The target was a MafI family immunity protein from Mucilaginibacter.

Target sequence: MVFGYRKLNRALKELISKAKETALPQKDITSAEEFVEYGEPLLALEQLVEQLFEFSIPISAELYDAVEQCGILMDMPADKYFYLKELIK

Starting nanobody, numbered sequentially along the chain: EVQLVESGGGTVQPGGSLRLSCEVSGTITRINLMGWDRQAPGKQRELVATISYRGSTFYADSVKGRFAISRDKDKNTVYLEMNNLKPEDTAVYYCDVRKPRLLGGSGYLSWGQGTQVTVSS

Backbone model:
């Protein structure tokens, strides 16, 4: 599988920017930023998605769209993130 | 701990319908997903349908539009309505409960013993 790292990094930075607007703790934001910086895009996405869901943090529809964009760029099946929709307020 | 009991399998002709039921014993929380997987002889187990605690659904492309997953919270039961069945739907169907994981394994906490669905003329 081949995907564009520049497009993916851009999408992840947009996702992180939206995540900063949620109640997600700063430590989770910082961890995701570090994963992107060190070339670990899957770990960055994992951190954000799993922490948002684990703690039932309300999100915008725009944040969900950003997650979906990252998933598409990673060729990730939607069963890995579709459930985040229930956090949309 | 969660225990799952499937029922409703059987043999039907192509184009037929079946309704699978999964009675869940134990506690399901907001971070759990419930669903159905299937495994045909000689094939890998595949995800069929998933429902979240609050009712969001996912379907595999091969069953989308033909199968419907639902949940009855009062009875702690998950259902799979299967319509327009095809020979390729023949498999053992497993009910499951899982915690979603983005990476690595499936995150399954429990699954049942399975119920056979056979679609043949």
């Amino acid at each position: 599988m081949v995907f564009g790292y520049r497009k993916l990094n851009r999408a992840l930075k947009e996702l992180i920017s939206k995540a900063k607007e949620t109640a997600l703790p700063q430590k989770d934001i910082t961890s995701a930023e570090e994963f992107v910086e060190y070339g670990e895009p899957l770990l960055a996405l994992e951190q954000l998605v799993e922490q948002l869901f684990e703690f039932s943090i309300p999100i915008s529809a725009e944040l969900y769209d950003a997650v979906e964009q990252c998933g598409i760029l990673m060729d990730m099946p939607a069963d890995k993130y579709f459930y985040l929709k229930e956090l949309i307020k | 701990e969660v225990q799952l009991v499937e029922s409703g399998g059987g043999t039907v002709q192509p184009g037929g319908s079946l309704r699978l039921s999964c009675e869940v014993s134990g506690t399901i929380t907001r971070i759990n997903l419930m669903g159905w997987d299937r495994q045909a002889p000689g094939k890998q187990r595949e995800l069929v349908a998933t429902i979240s605690y609050r009712g969001s659904t996912f379907y595999a492309d091969s069953v989308k539009g033909r199968f419907a997953i639902s949940r009855d919270k009062d009875k702690n039961t998950v259902y799979l309505e299967m319509n327009n069945l095809k020979p390729e739907d023949t498999a053992v169907y497993y009910c499951d409960v899982r915690k979603p994981r983005l990476l690595g394994g499936s995150g399954y906490l429990s699954w049942g013993q399975g119920t056979q669905v056979t679609v043949s003329s």

All structures and effects on binding described here were computed, and none was measured in the laboratory.

In the first round, F58Y+P100S ranked far lower than the starting nanobody, which remained the template, the best design so far and the basis for the next mutation. The binder's F58, in CDR2, had rested against target A78, D79 and F82, and P100, in CDR3, against target F53 and Y83. The variant could not be placed reliably on the target. Serine gives up proline's rigidity and nonpolar ring, while tyrosine adds a hydroxyl that is costly to bury, so either mutation could have been responsible.

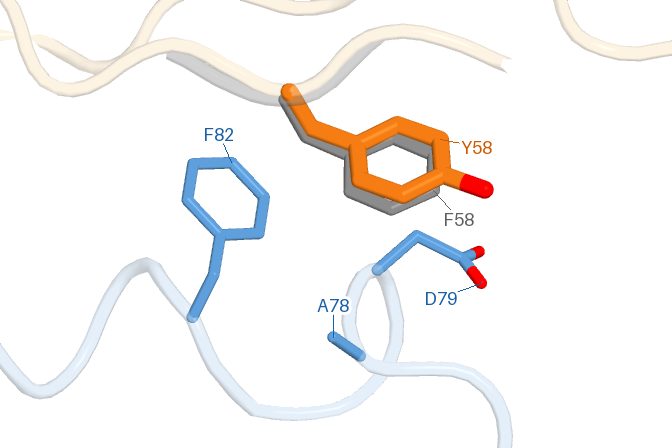
F58Y is laid onto the earlier design's pose near target A78, D79 and F82, with the old side chain in gray, the new one in orange and target residues in blue. Throughout, dashed lines are the polar contacts of just the one model drawn; some don't hold up in repeat predictions, and the text doesn't count them.

S52K+P100M was predicted to be strongly deleterious and was discarded. The binder's S52, in CDR2, had formed a hydrogen bond with target E86, but no dependable pose emerged to show what replaced it. Lysine complements glutamate in charge, yet may have been too long for this site. Methionine kept position 100 nonpolar without constraining the backbone as proline does. The two effects could not be separated.

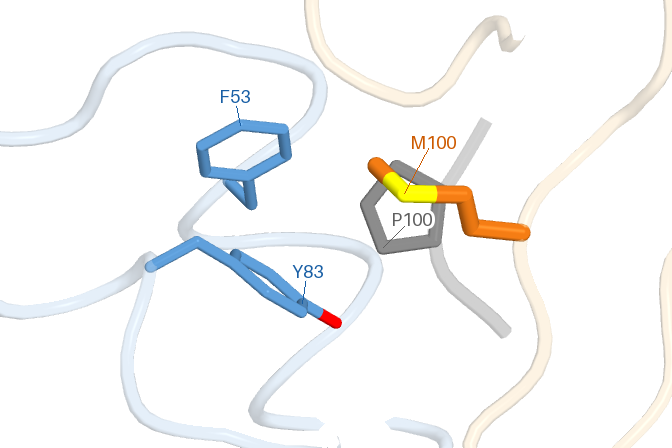
P100M is shown with target F53 and Y83.

With T57M+L103K, the design ranked lower and the template was retained. The binder's T57, in CDR2, had only grazed target F82, whereas L103, in CDR3, had lain against target L42 and E46. The variant's pose was uncertain. Putting a charge beside the target's leucine was a plausible cause, despite the nearby glutamate, although the methionine may also have contributed.

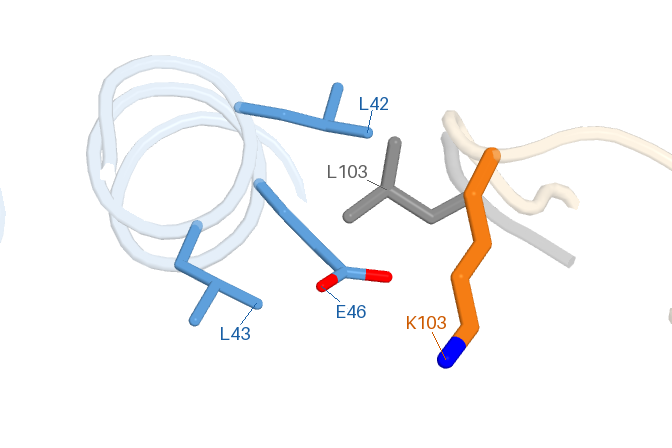
L103K is shown with target L42, L43 and E46.

The single mutation L102S was predicted to impair binding and was not kept. This CDR3 leucine had nestled among target L45, E46, V49, M76 and K80, with its backbone hydrogen-bonded to target E50. With serine there, the binder no longer had a well-defined position. A small polar side chain presumably could not fill a site lined by hydrophobic residues and the aliphatic portions of charged ones.

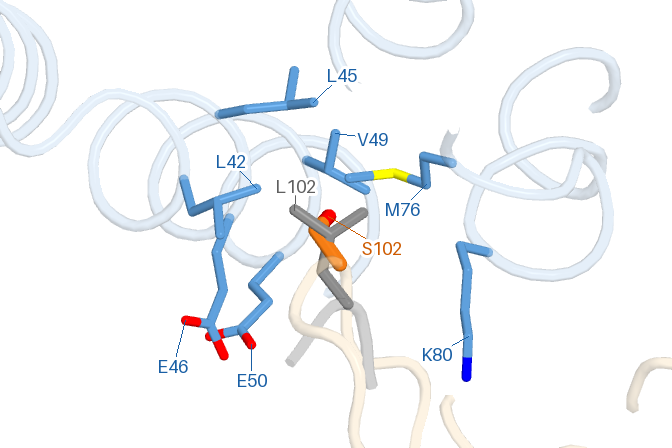
L102S is shown with target L42, L45, E46, V49, E50, M76 and K80.

In the fifth round, I31L ranked higher and became the new template. Isoleucine at this CDR1 position had contacted target E54, and leucine kept that contact while also reaching target F53. Moving the branch point one carbon outward probably let the side chain meet the aromatic ring. The gain came despite the loss of a hydrogen bond from the binder's R54 to the backbone of target E86.

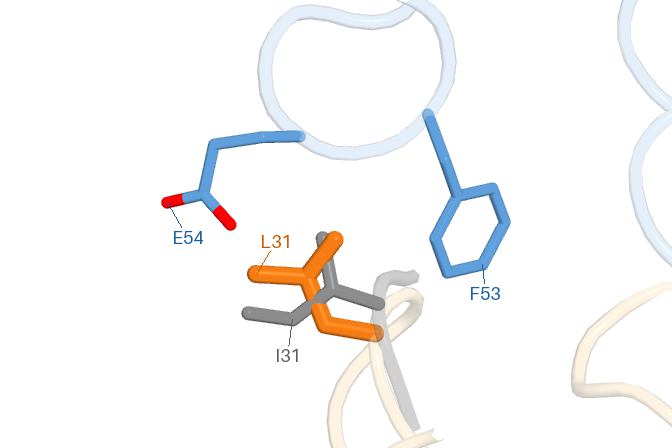
I31L is shown with target F53 and E54.

L33M was predicted to impair binding severely and was dropped. Leucine at this CDR1 position lay against target F82 and Y83, and methionine touched the same rings. The binder's R54 even recovered its hydrogen bond to the backbone of target E86. The contacts therefore did not explain the result, although leucine's compact, branched shape may have fitted the aromatic pair more closely.

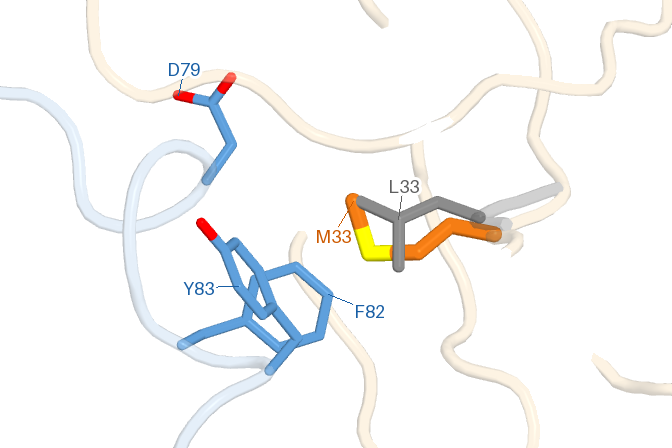
L33M is shown with target D79, F82 and Y83.

T57I was predicted to be neutral, leaving the template as it was. Isoleucine, like the binder's original threonine, made only glancing contact with target F82. The position apparently lay too near the edge of the interface for extra hydrophobicity to count.

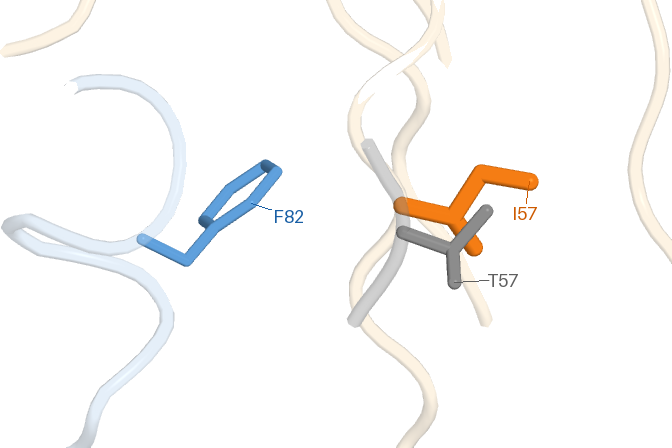
T57I is shown with target F82.

The next mutation, T50S, was predicted to be beneficial and was carried forward. Threonine and serine at this CDR2 position both sat against target F82, so the contacts offered no clear reason for the gain. Removing a methyl group may have given the target's ring more room to settle among the surrounding binder residues.

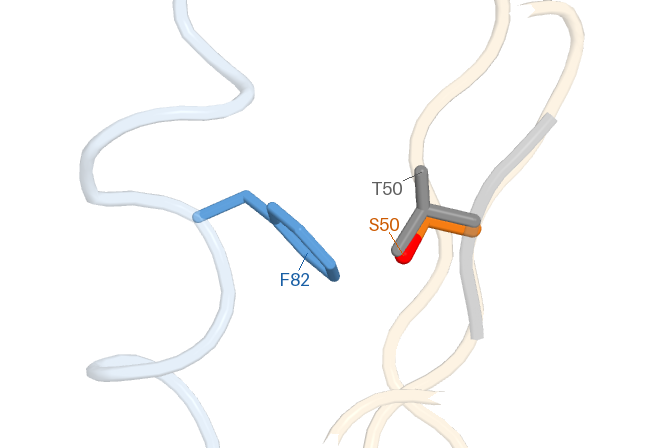
T50S is shown with target F82.

In the ninth round, S56V was predicted to improve binding and joined the template. The binder's serine, in CDR2, had touched only target F82, while valine also reached target K85 and E86. Nearby, the binder's S52 gained side-chain packing against target E86, and the backbone of its Y53 formed a hydrogen bond to that glutamate. A larger nonpolar group probably covered the aliphatic stems of the charged residues and helped seat the loop.

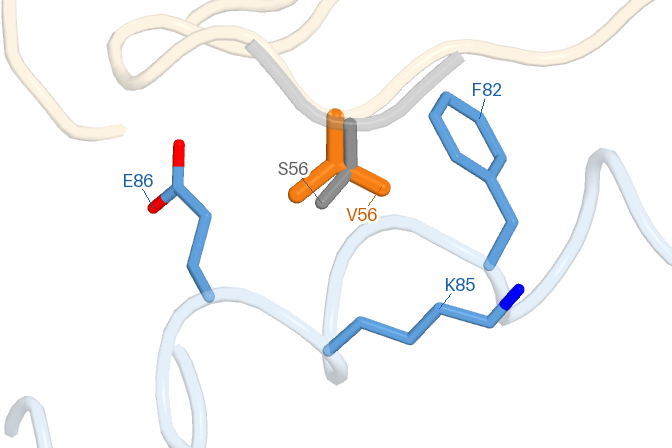
S56V is shown with target F82, K85 and E86.

S52F+L103N ranked far below the template and was set aside. No reliable pose was obtained. Phenylalanine removed the binder hydroxyl that had bonded to target E86 and added considerable bulk, while asparagine put a polar amide where leucine had met target L42 and E46. Both positions had now appeared twice in lower-ranking pairs, but neither had been examined alone.

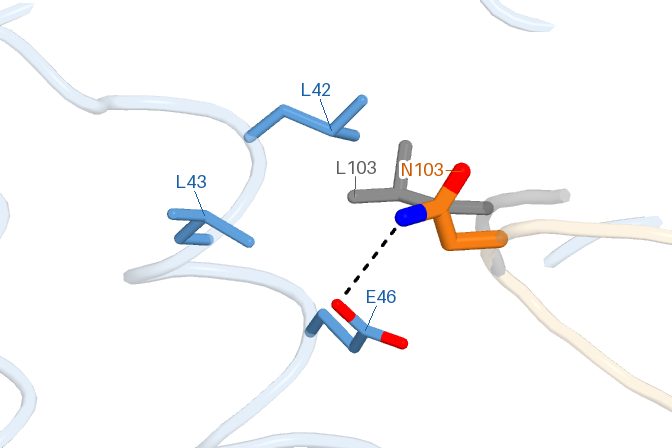
L103N is shown with target L42, L43 and E46.

For L33F+R54K the predicted effect was strongly deleterious, and neither mutation was kept. The binder's F33 still met target F82 and Y83, and K54, in CDR2, preserved arginine's packing and backbone hydrogen bond with target E86. Nothing in these contacts accounted for the drop. The earlier result with methionine suggested that position 33 was sensitive to shape, but a cost from the lysine could not be excluded.

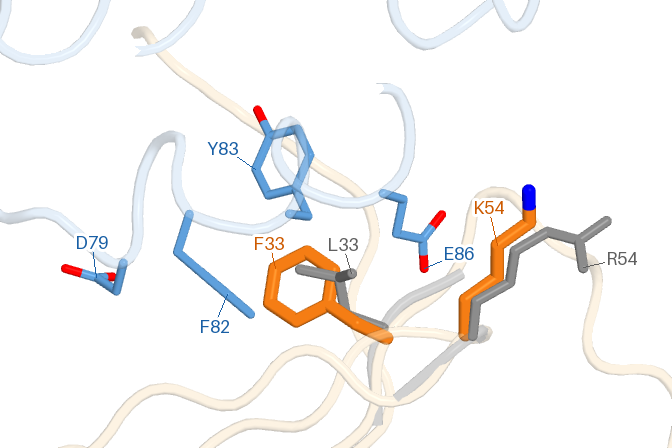
L33F and R54K are shown with target D79, F82, Y83 and E86.

F58W ranked about level with the template, which therefore kept its phenylalanine. The binder's tryptophan covered the same target residues, A78, D79 and F82. The site evidently had room for a larger ring without rewarding it. This tolerance cast some suspicion on P100S in the first round, though tyrosine's hydroxyl was never tested alone.

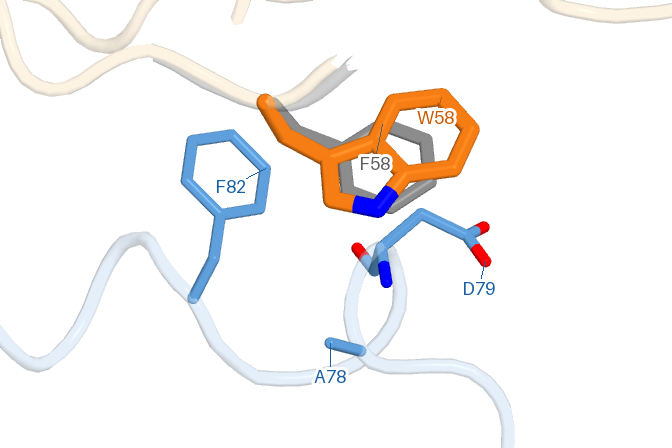
F58W is shown with target A78, D79 and F82.

In the thirteenth round, G104S was predicted to be neutral and was not adopted. Neither glycine nor serine at this CDR3 position made lasting contact with the target. The loop seemed able to accept a small side chain that had nothing to engage.

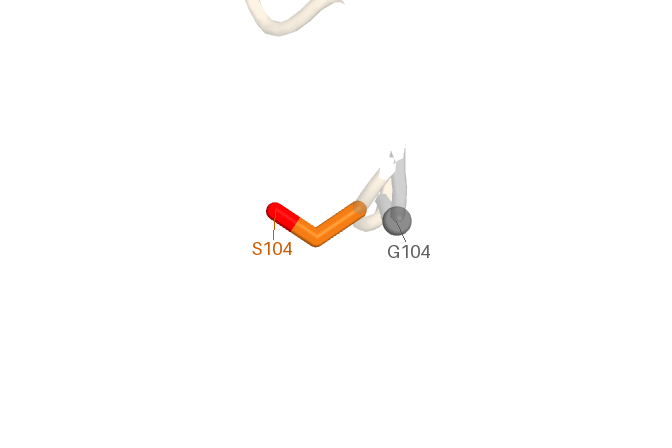
G104S is shown with no target residue close enough to be drawn.

R101T left predicted binding essentially unchanged, and the template stood. Arginine in this part of CDR3 had brushed target E50 and K80, and threonine brushed target E46 and K80. The backbone hydrogen bond from the binder's L102 to target E50 disappeared without an evident penalty. Despite the acidic surroundings, the arginine's charge appeared to contribute little.

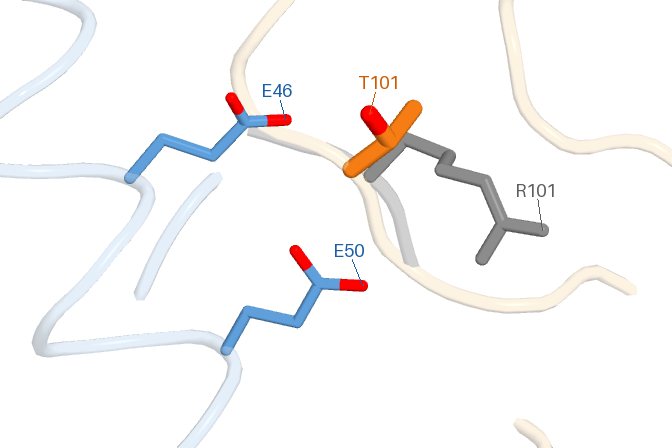
R101T is shown with target E46 and E50.

L102E was predicted to be highly deleterious and was rejected. In the template, the binder's leucine contacted target L45, E46, M76 and K80 and hydrogen-bonded through its backbone to target E50. Glutamate lost these interactions and lay against E50 instead, bringing two negative charges together, while the binder's L103 lost contact with target L42. As with serine, the loss of hydrophobic packing was the likely cause, here compounded by repulsion.

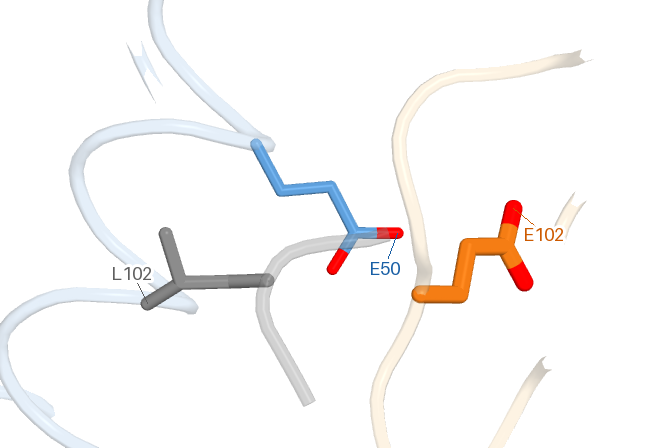
L102E is shown near target E50, with the old binder laid onto the new pose.

In the sixteenth round, V56F+S106R ranked higher, and both mutations entered the template. The binder's F56 kept valine's contacts with target F82, K85 and E86, presenting a broader nonpolar face. In CDR3, S106 had only skimmed target K80, whereas R106 formed a salt bridge with target D79. The backbone of the binder's G104 also gained a hydrogen bond to target K80. Both fuller packing and charge pairing were plausible sources of the gain, and neither mutation was tested separately.

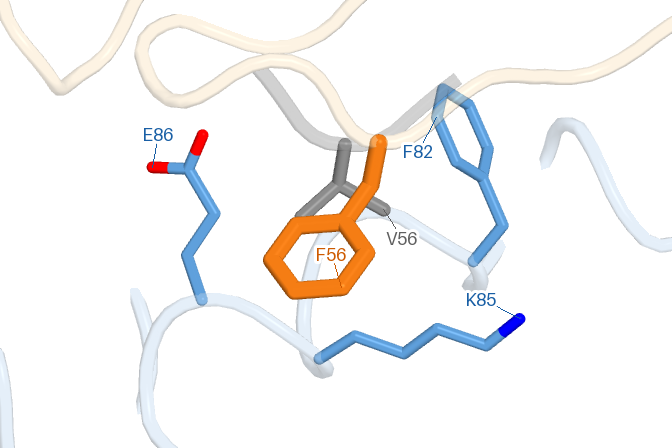
V56F is shown with target F82, K85 and E86.

S52D ranked far lower, so serine was retained. The binder's S52 had both hydrogen-bonded to and pressed against target E86, and the aspartate variant had no trustworthy pose. A carboxylate would be expected to repel the glutamate and could not donate the hydrogen bond. This result isolated position 52 and, together with the lysine and phenylalanine variants, suggested a need for a small, uncharged donor.

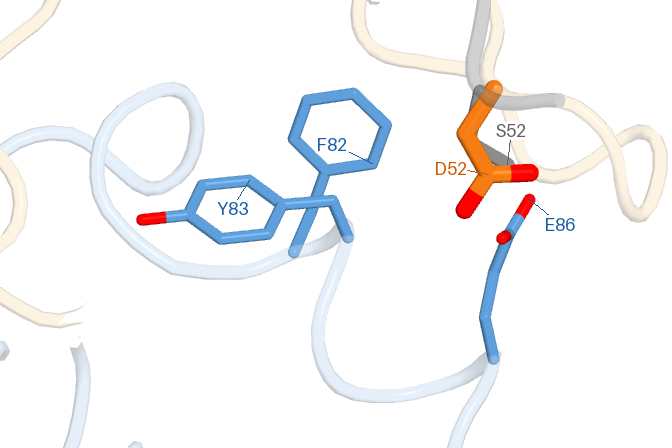
S52D is laid onto the earlier design's pose near target F82, Y83 and E86.

T57I, tried again on the updated template, was once more predicted to be neutral and was not kept. Both side chains remained at the fringe of target F82, suggesting that the changes at binder positions 50 and 56 had not drawn position 57 into the interface.

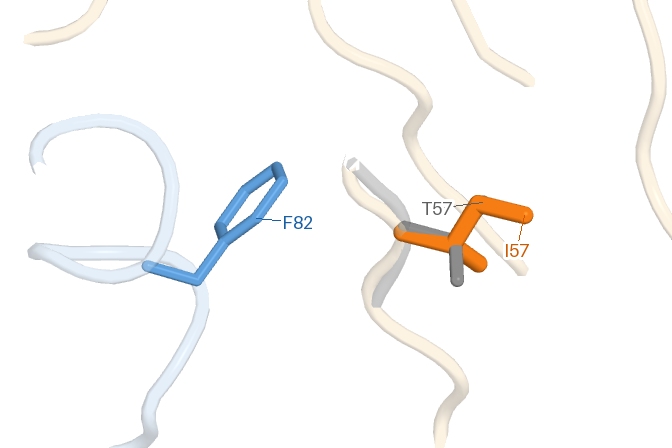
T57I is shown with target F82.

The best design overall carried I31L+T50S+S56F+S106R, with position 56 having passed through valine. It ranked far higher than the starting nanobody, and its interface was modelled with confidence.

Final sequence: EVQLVESGGGTVQPGGSLRLSCEVSGTITRLNLMGWDRQAPGKQRELVASISYRGFTFYADSVKGRFAISRDKDKNTVYLEMNNLKPEDTAVYYCDVRKPRLLGGRGYLSWGQGTQVTVSS

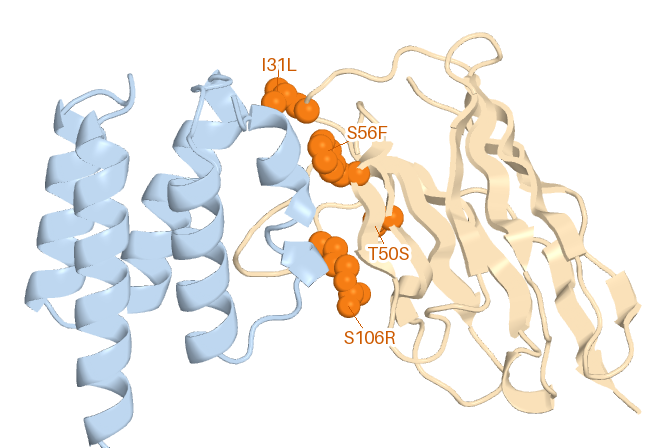
The whole final complex is shown with the target in pale blue, the binder in pale orange and the side chains that differ from the start as orange spheres.

Taken together, the predictions favored a binder that covered the target's exposed aromatic residues with well-fitted, largely nonpolar side chains. Target F82 was surrounded by the binder's L33, S50, F56 and F58, while target F53 and Y83 were met by L31, L33 and P100. Leucine was preferred at positions 31 and 33, a small residue at 50 and a nonpolar one at 56, and either phenylalanine or tryptophan served at 58. In CDR3, L102 filled the site around target L45, V49 and M76, with L103 beside it on target L42.

The favored polar contacts were precisely placed. Target E86 was held by the small hydroxyl-bearing side chain of the binder's S52 and the backbones of Y53 and R54. The binder's K99 and R106 paired with target E54 and D79, respectively, and its R30 hydrogen-bonded to target S56, although the individual contributions of these basic residues were not isolated.

The predictions argued most clearly against acidic residues at binder positions 52 and 102, serine at 102 and methionine at 33. Replacing P100, making position 103 polar, or placing a bulky residue at 52 or phenylalanine at 33 was also disfavored, but only in paired mutations. The substitutions tried alone at the peripheral positions 57, 101 and 104 offered no predicted gain.